# Designing a nanobody against signal recognition particle 19 kDa protein

The target is signal recognition particle 19 kDa protein: MAETPTVKLKGKDRIVVWPAYFDADRSRSEGRKVPKRLAVRNPRLTELRHIAEKLGLNPKVQRDKRYPKRWWDDKGRLIVDKVESKRKTLLMIAEKLKERRES

The starting nanobody, numbered sequentially along its chain: QVQLQESGGGLVQAGGSLRLSCAASGRTSYISEMGWFRQAPGKEREFVTAISWSGGSTNYADSVKGRFTISRDNAKNTAYLQMNSLKPEDTAVYYCAGSVGDDDDPNPIYLYWGQGTQVTVSS

Backbone model:
């Protein structure tokens, strides 16, 4: 059974999901949080939102409003429902992202 | 996806043996470990054993050490559970499970689950 405690959420537990978590061109120290075999090149926020919707995770897009210095970087993140743990939730998303890219 | 199918369950007398199989199909390269869990009526699902897909290392719950043996045949994408010296307490639905993660991950997450096979040990 997962031992990670839920943090300070009222009602349903939610987690933050960044596209970098799934990026095959990043090392773990550079921000990847899923196994390389389940990672993809150039993960896009719109793909991740679509997958989270299909998984029933109630995604909310949070856009990065920072201006000119970082306009070329990834511009947002998702907030999704947690399934048991952040790690498990990310792996569920990664599996579907990888499957989608391989189809 | 990955699909897991158990077989080999049944009714056996206490002290007897059964061999369970779990065949994996689909995108099996996603799997890092194969494991077995069991759930008796009214109880939580509990870990029984697991084997690393690439390295072959094994882990056993204390309650089954010395009686159960997990093995694998990677060419057939199949894991096996040899259950010897069975006790009535071993009665449960046995589930095959497949984990994802980096090789040798100390905290595997099991995403893939079979439908279960009933094992009943009569006294």
């Amino acid at each position: 059974m997962a031992e990670t405690p839920t943090v300070k959420l009222k009602g349903k537990d939610r987690i933050v999901v960044w596209p970098a978590y799934f990026d095959a061109d990043r090392s773990r120290s550079e921000g990847r949080k899923v196994p390389k075999r389940l990672a993809v090149r150039n993960p896009r926020l719109t793909e991740l939102r679509h997958i989270a919707e299909k998984l029933g995770l109630n995604p909310k897009v949070q856009r990065d409003k920072r201006y000119p210095k970082r306009w070329w970087d990834d511009k947002g993140r998702l907030i999704v429902d947690k399934v048991e743990s952040k790690r498990k939730t990310l792996l569920m998303i990664a599996e579907k992202l990888k499957e989608r890219r391989e189809s | 996806q990955v699909q897991l199918q158990e077989s080999g369950g049944g009714l056996v007398q206490a002290g007897g043996s059964l061999r369970l199989s779990c065949a994996a199909s689909g995108r099996t390269s996603y799997i890092s470990e194969m494991g077995w869990f069991r759930q008796a009526p009214g109880k939580e699902r509990e870990f029984v054993t697991a084997i690393s897909w690439s390295g072959g290392s094994t882990n056993y719950a204390d309650s089954v050490k010395g009686r159960f043996t997990i093995s694998r045949d990677n060419a057939k994408n199949t894991a096996y559970l040899q259950m010897n010296s069975l006790k009535p307490e071993d009665t449960a639905v046995y589930y095959c499970a497949g984990s994802v993660g980096d090789d040798d991950d100390p905290n595997p997450i099991y995403l893939y689950w079979g439908q279960g096979t009933q094992v009943t040990v009569s006294s």

All structures and outcomes here are computed predictions, and none has been tested by experiment.

## Variant 1

What does I109->L, in the binder's CDR3, do to the starting design?

The variant ranks lower, so the starting design remains the incumbent, the best design so far. I109 rests against the target's helical residues R87, K88 and L91. Leucine is similarly hydrophobic but branches farther from the backbone, which may suit this surface less well. The variant has no reliable modelled pose to confirm that.

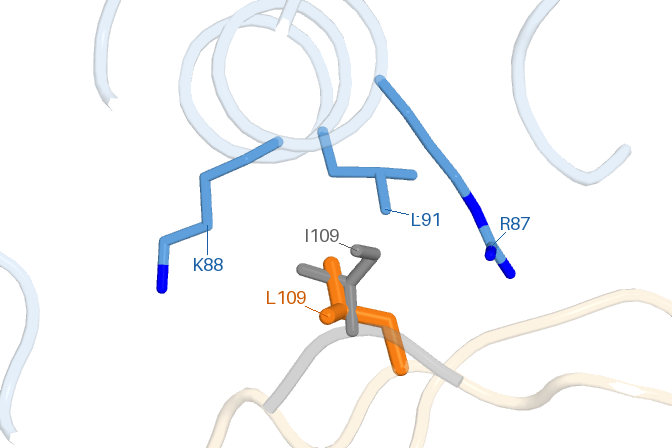
I109->L beside target R87, K88 and L91, with the old side chain gray, the new one orange and target residues blue. These views use one predicted model apiece and draw its polar contacts as dashes; the text follows the consensus of the predictions, so the two can differ.

## Variant 2

How does the binder fare with R27->Y + G101->A + D105->L, spanning CDR1 and CDR3?

The combination is predicted to weaken binding and is dropped. In the incumbent, R27 forms a salt bridge with target E102, D105 forms one with target R87, and the G101 backbone hydrogen-bonds to target R37. Tyrosine and leucine cannot keep those charge pairs, and alanine restricts the backbone. Any of these could matter, but the variant's placement is uncertain.

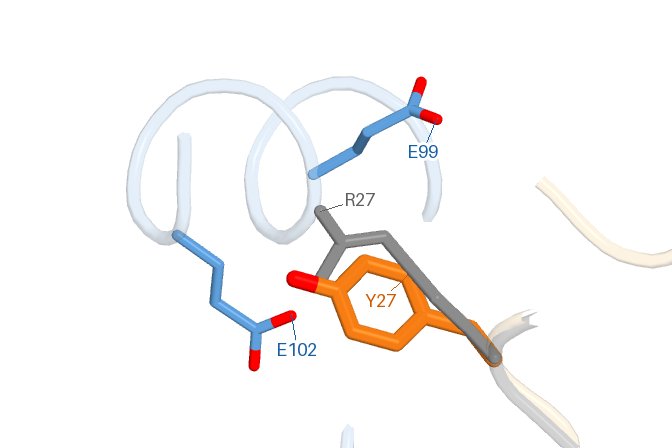
R27->Y, overlaid on the earlier pose, with target E99 and E102.

## Variant 3

What follows from enlarging a CDR3 aromatic residue with Y110->W?

This change ranks lower and is not kept. Y110 has no consistent contact with the target, and the variant cannot be placed reliably, so the contacts do not explain the result.

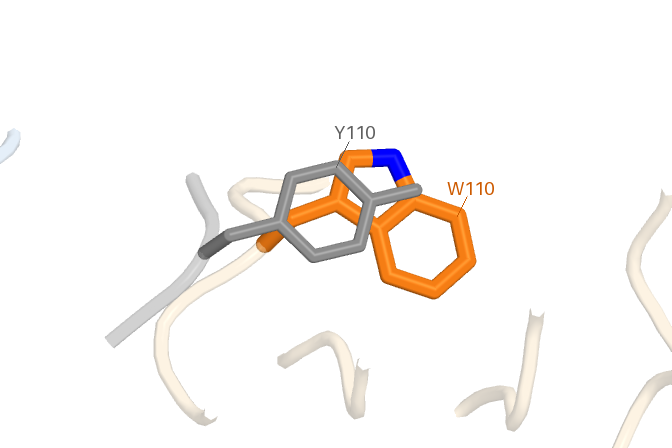
Y110->W, with no target residue near enough to draw.

## Variant 4

Near the end of CDR3, what is the effect of Y112->H?

It is predicted to strengthen binding, and the variant becomes the incumbent. Y112 lies against target E95 and hydrogen-bonds to it, and H112 does the same. A smaller ring that can still donate a hydrogen bond may fit better beside the glutamate, although the unchanged contacts offer no clear reason for the gain.

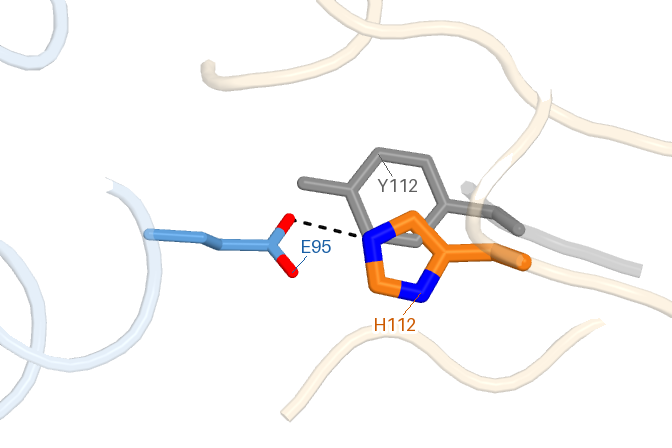
Y112->H beside target E95.

## Variant 5

What happens when CDR3 gains an aromatic side chain through G101->Y?

The variant ranks far lower, and glycine stays. In the incumbent, G101 only grazes target P35 and R37, while the tyrosine variant has no dependable pose. The loop may need glycine's flexibility here, or may lack room for a ring.

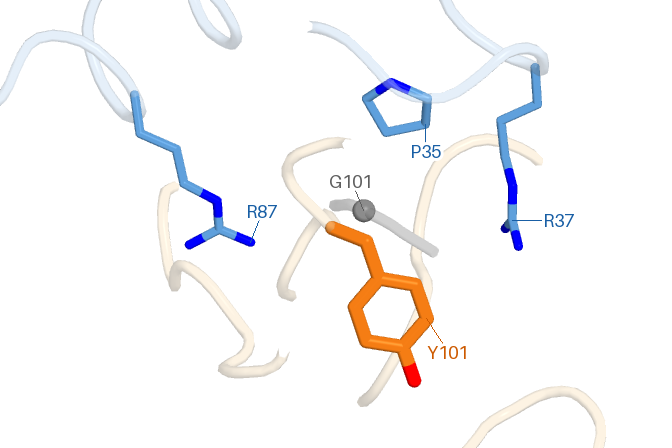
G101->Y, overlaid on the earlier pose, with target P35, R37 and R87.

## Variant 6

How does the incumbent respond to I109->H in CDR3?

The change is predicted to diminish binding sharply and is discarded. I109 sits against target K88 and L91, where the lysine's hydrocarbon stem and the leucine offer a nonpolar surface. Polar histidine is plausibly a poor match, though the new complex is too uncertain to show its contacts.

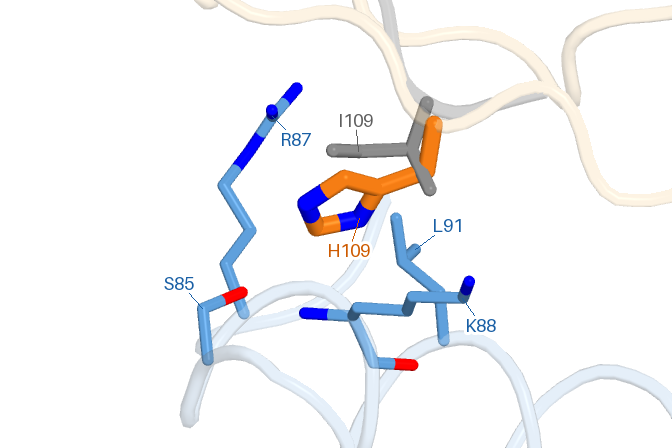
I109->H, overlaid on the earlier pose, with target S85, R87, K88 and L91.

## Variant 7

Does L111->W, also in CDR3, move the design up or down?

It ranks much lower, leaving the incumbent in place. L111 nestles against K88, L91 and M92 on the target's helix. No trustworthy pose emerges with tryptophan, whose broad, rigid rings may be too large for the space that leucine fills.

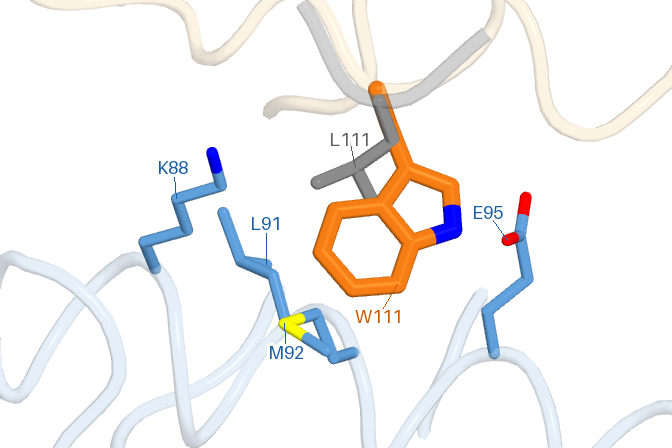
L111->W, overlaid on the earlier pose, with target K88, L91, M92 and E95.

## Variant 8

What comes of placing phenylalanine in both CDR1 and CDR3 with Y30->F + I109->F?

The pair is predicted to boost binding, and both changes carry forward. Lacking a hydroxyl, F30 gives up the hydrogen bond to target E102, but it keeps contact with L38, E95 and K98 and adds E99. F109 covers target R87 as well as K88 and L91. Nonpolar rings suit these leucines and the stems of the charged residues around them.

Elsewhere, binder D102 trades its salt bridge with target R28 for contact with K36 and hydrogen bonds to the K36 and R37 backbone. Binder L111 loses touch with target M92. This variant alone cannot divide the credit between the phenylalanines.

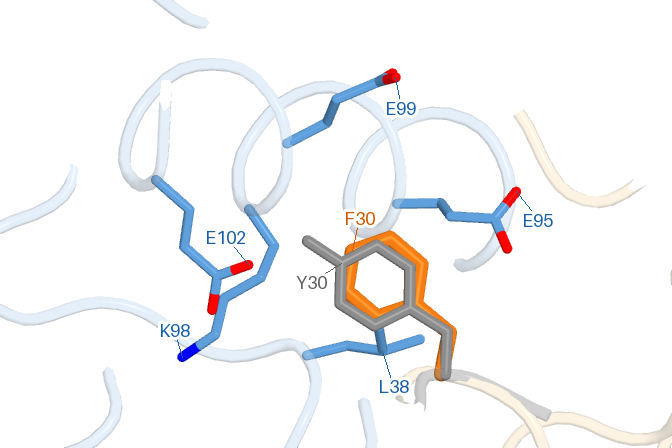
Y30->F among target L38, E95, K98, E99 and E102.

## Variant 9

Where does R27->K + I31->M + D102->G, across the binder's CDR1 and CDR3, leave the design?

It ranks lower, and none of the changes is kept. K27 still lies against target E99 but lacks arginine's salt bridge to target E102. M31 makes a backbone hydrogen bond to target R37, which I31 only brushed. G102 loses aspartate's contacts with target P35 and K36 and its hydrogen bonds to the target backbone.

Binder D103 gains contacts with target R37, and binder D104 pairs with target R28. The losses seem to outweigh these gains, but no single change can be blamed.

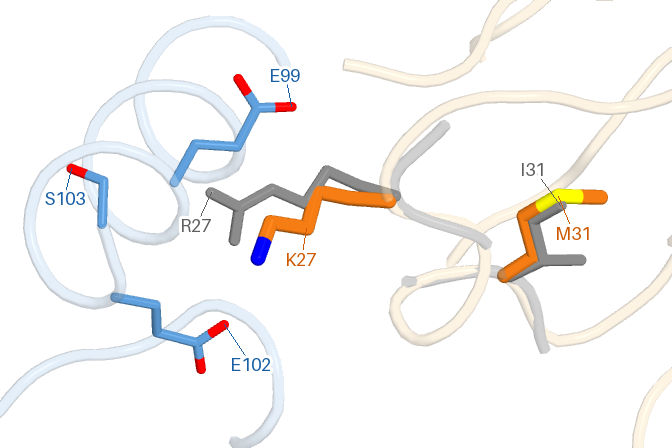
R27->K + I31->M with target E99, E102 and S103.

## Variant 10

What is the result of S29->Y + N107->E, in CDR1 and CDR3 respectively?

Together they are predicted to weaken binding, so the incumbent stands. S29 only skims target R37, whereas Y29 lies against target E102 and hydrogen-bonds to it. E107 preserves the backbone hydrogen bond to target R87. Binder D105 also gains a salt bridge to target R28, and binder L111 reaches target E95. These apparent gains do not explain the outcome, a reminder that added contacts need not improve a design.

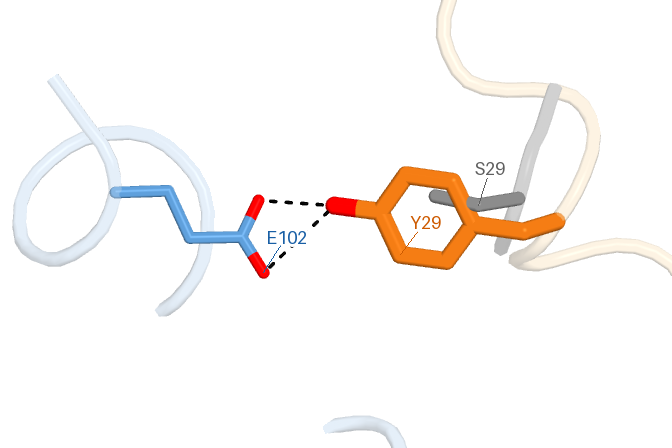
S29->Y beside target E102.

## Variant 11

What does a positive charge in CDR1, introduced by F30->K, do?

The variant ranks far lower, and F30 is retained. Its ring lies across target L38, E95, K98 and E99. Lysine could in principle pair with the glutamates, but the variant has no reliable pose. The site appears to favor a broad ring over a flexible, charged chain.

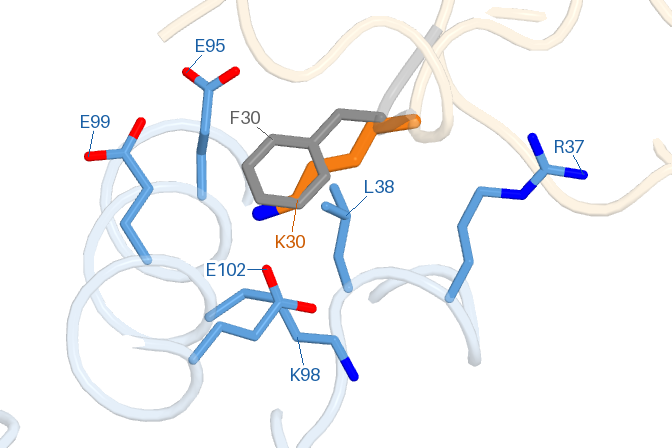
F30->K with target R37, L38, E95, K98, E99 and E102.

## Variant 12

How does S29->N in CDR1 compare with the incumbent?

It ranks about the same, and serine stays. Both small polar residues make only glancing contact with target R37, so the exchange probably alters little at the interface.

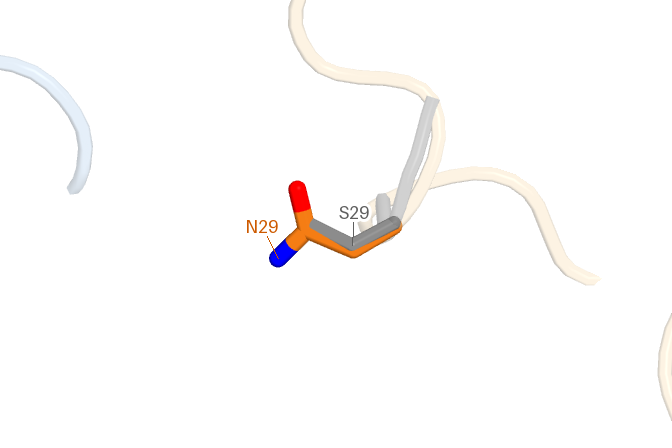
S29->N, with the old binder overlaid on the new pose and no target residue near enough to draw.

## Variant 13

What happens when S99->G removes a side chain near the start of CDR3?

The change is predicted to strengthen binding greatly, giving a new incumbent. Neither residue touches the target consistently, but contacts shift elsewhere. Binder S29 gains a backbone hydrogen bond to target R37. Binder D102 forms salt bridges with target R28 and R32, while giving up its packing against K36 and its bond to the R37 backbone. Binder V100 loses contact with target L91.

Glycine allows backbone angles that serine disfavors, so it may let the loop settle with its acidic residue facing those arginines.

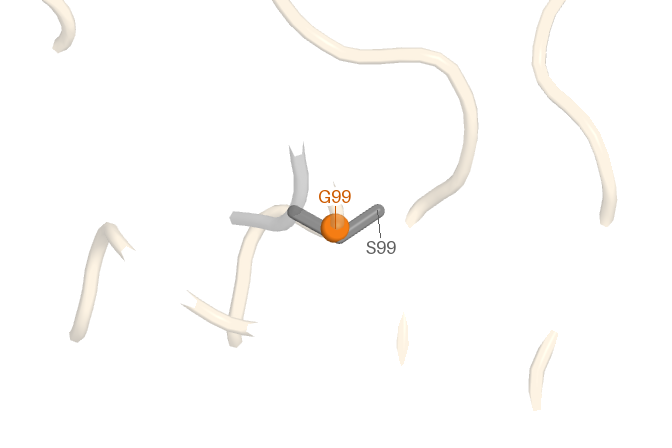
S99->G, with no target residue close enough to show.

## Variant 14

How does the binder take I31->P + D105->E + F109->Y, in CDR1 and CDR3?

This set ranks far lower and is dropped. In the incumbent, I31 grazes target R37, D105 pairs with target R87, and F109 covers target R87, K88 and L91. Proline could distort CDR1, and tyrosine could put a hydroxyl against a nonpolar surface. With simultaneous changes and no dependable pose, both remain conjectures.

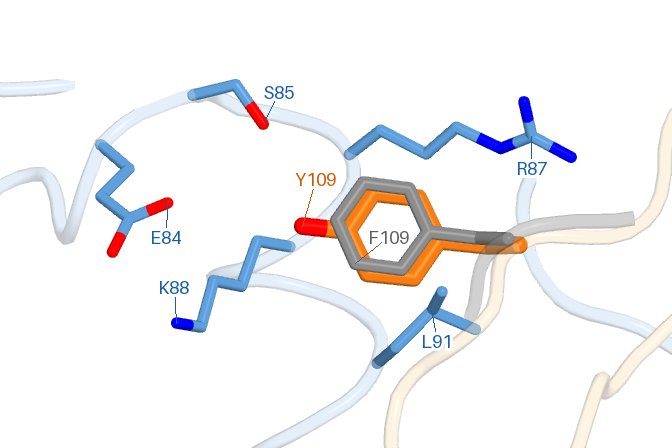
F109->Y with target E84, S85, R87, K88 and L91.

## Variant 15

What does the CDR3 change D105->E do by itself?

Predicted binding is essentially unchanged, and D105 remains. The longer glutamate keeps the salt bridge to target R87 and also reaches target R28, without evident benefit. Either acid seems acceptable, which suggests that the previous variant's fall involves I31->P, F109->Y or both.

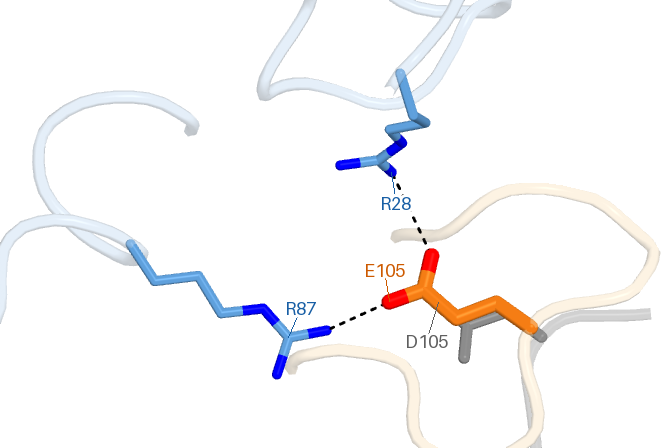
D105->E with target R28 and R87.

## Variant 16

What is the effect of E33->A + G55->S + D102->E, one change in each CDR?

The variant ranks higher and takes over as the incumbent. Binder positions 33 and 55 have no lasting target contact before or after. The binder's new E102 keeps aspartate's salt bridges to target R28 and R32, its contact with P35 and its hydrogen bond to the K36 backbone. Binder V100 regains contact with target L91.

A longer acid might hold the arginines while letting the loop relax, but the gain cannot be assigned to any one change.

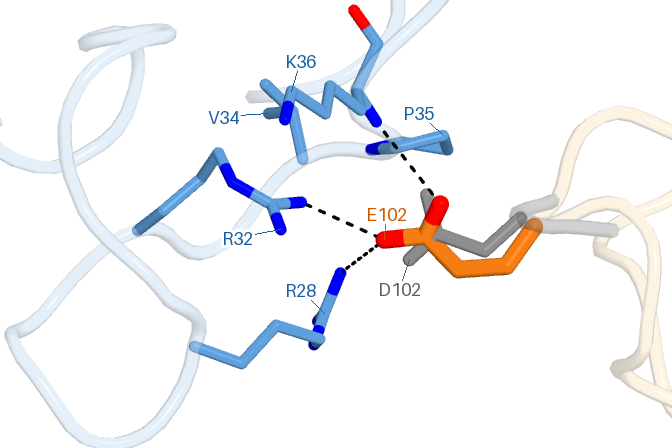
D102->E with target R28, R32, V34, P35 and K36.

## Variant 17

What happens when F109->I restores the starting residue at this CDR3 position?

The reversal is predicted to diminish binding, so F109 stays. Isoleucine touches the same target residues, R87, K88 and L91. However, binder V100 loses contact with target L38, and binder E102 loses its bond to the target's K36 backbone. This isolates a benefit of phenylalanine, whose larger ring may help position the rest of CDR3.

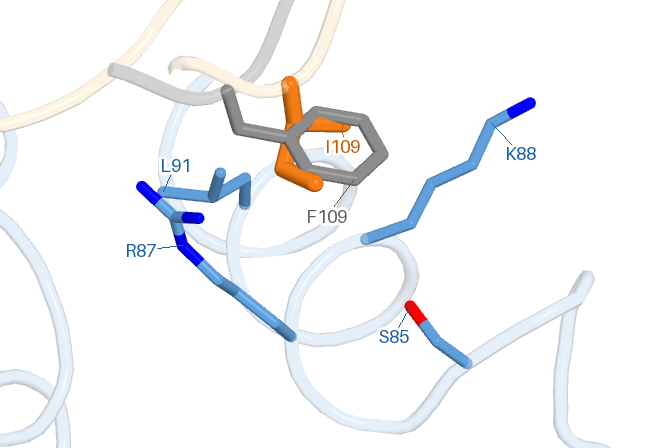
F109->I with target S85, R87, K88 and L91.

## What this target wants from a binder

The best design overall is variant 16: QVQLQESGGGLVQAGGSLRLSCAASGRTSFISAMGWFRQAPGKEREFVTAISWSSGSTNYADSVKGRFTISRDNAKNTAYLQMNSLKPEDTAVYYCAGGVGEDDDPNPFYLHWGQGTQVTVSS

It carries Y30->F + E33->A + G55->S + S99->G + D102->E + I109->F + Y112->H. It ranks far higher than the starting design, and its interface is predicted with confidence.

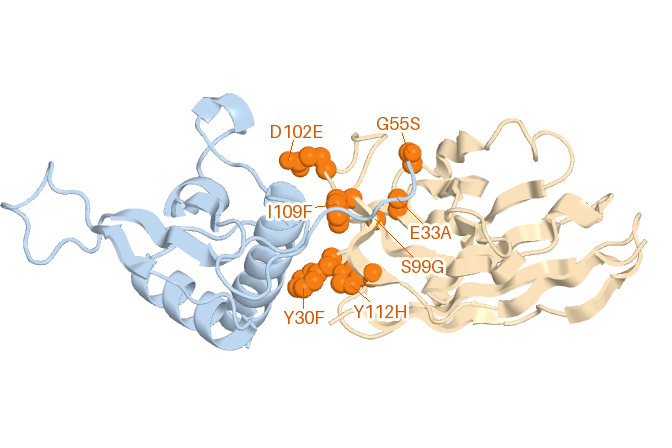
The whole final complex, with the target pale blue, the binder pale orange and side chains that differ from the start as orange spheres.

The predictions favor a closely fitted nonpolar center. Binder F109, L111 and V100 gather around target L91, while binder F30 covers target L38, E95, K98 and E99. Phenylalanine is the best residue tried at 109, and an aromatic ring suits position 30.

Around that center, they favor complementary charges. Acidic residues at binder positions 102, 103 and 105 meet target R28, R32, R37 and R87, and binder R27 pairs with target E102. Histidine is preferred to tyrosine at 112, facing target E95. Backbone hydrogen bonds from binder Q1, S29, G101 and N107 complete the interface. Glycine is favored at binder positions 99 and 101, probably for the loop shape it permits.

The predictions argue against bulky rings at binder positions 101 and 111, tryptophan at 110, lysine at 30, and histidine or leucine at 109. Combinations that remove the charge at binder position 27, 102 or 105 also rank lower, although those changes are never tested alone.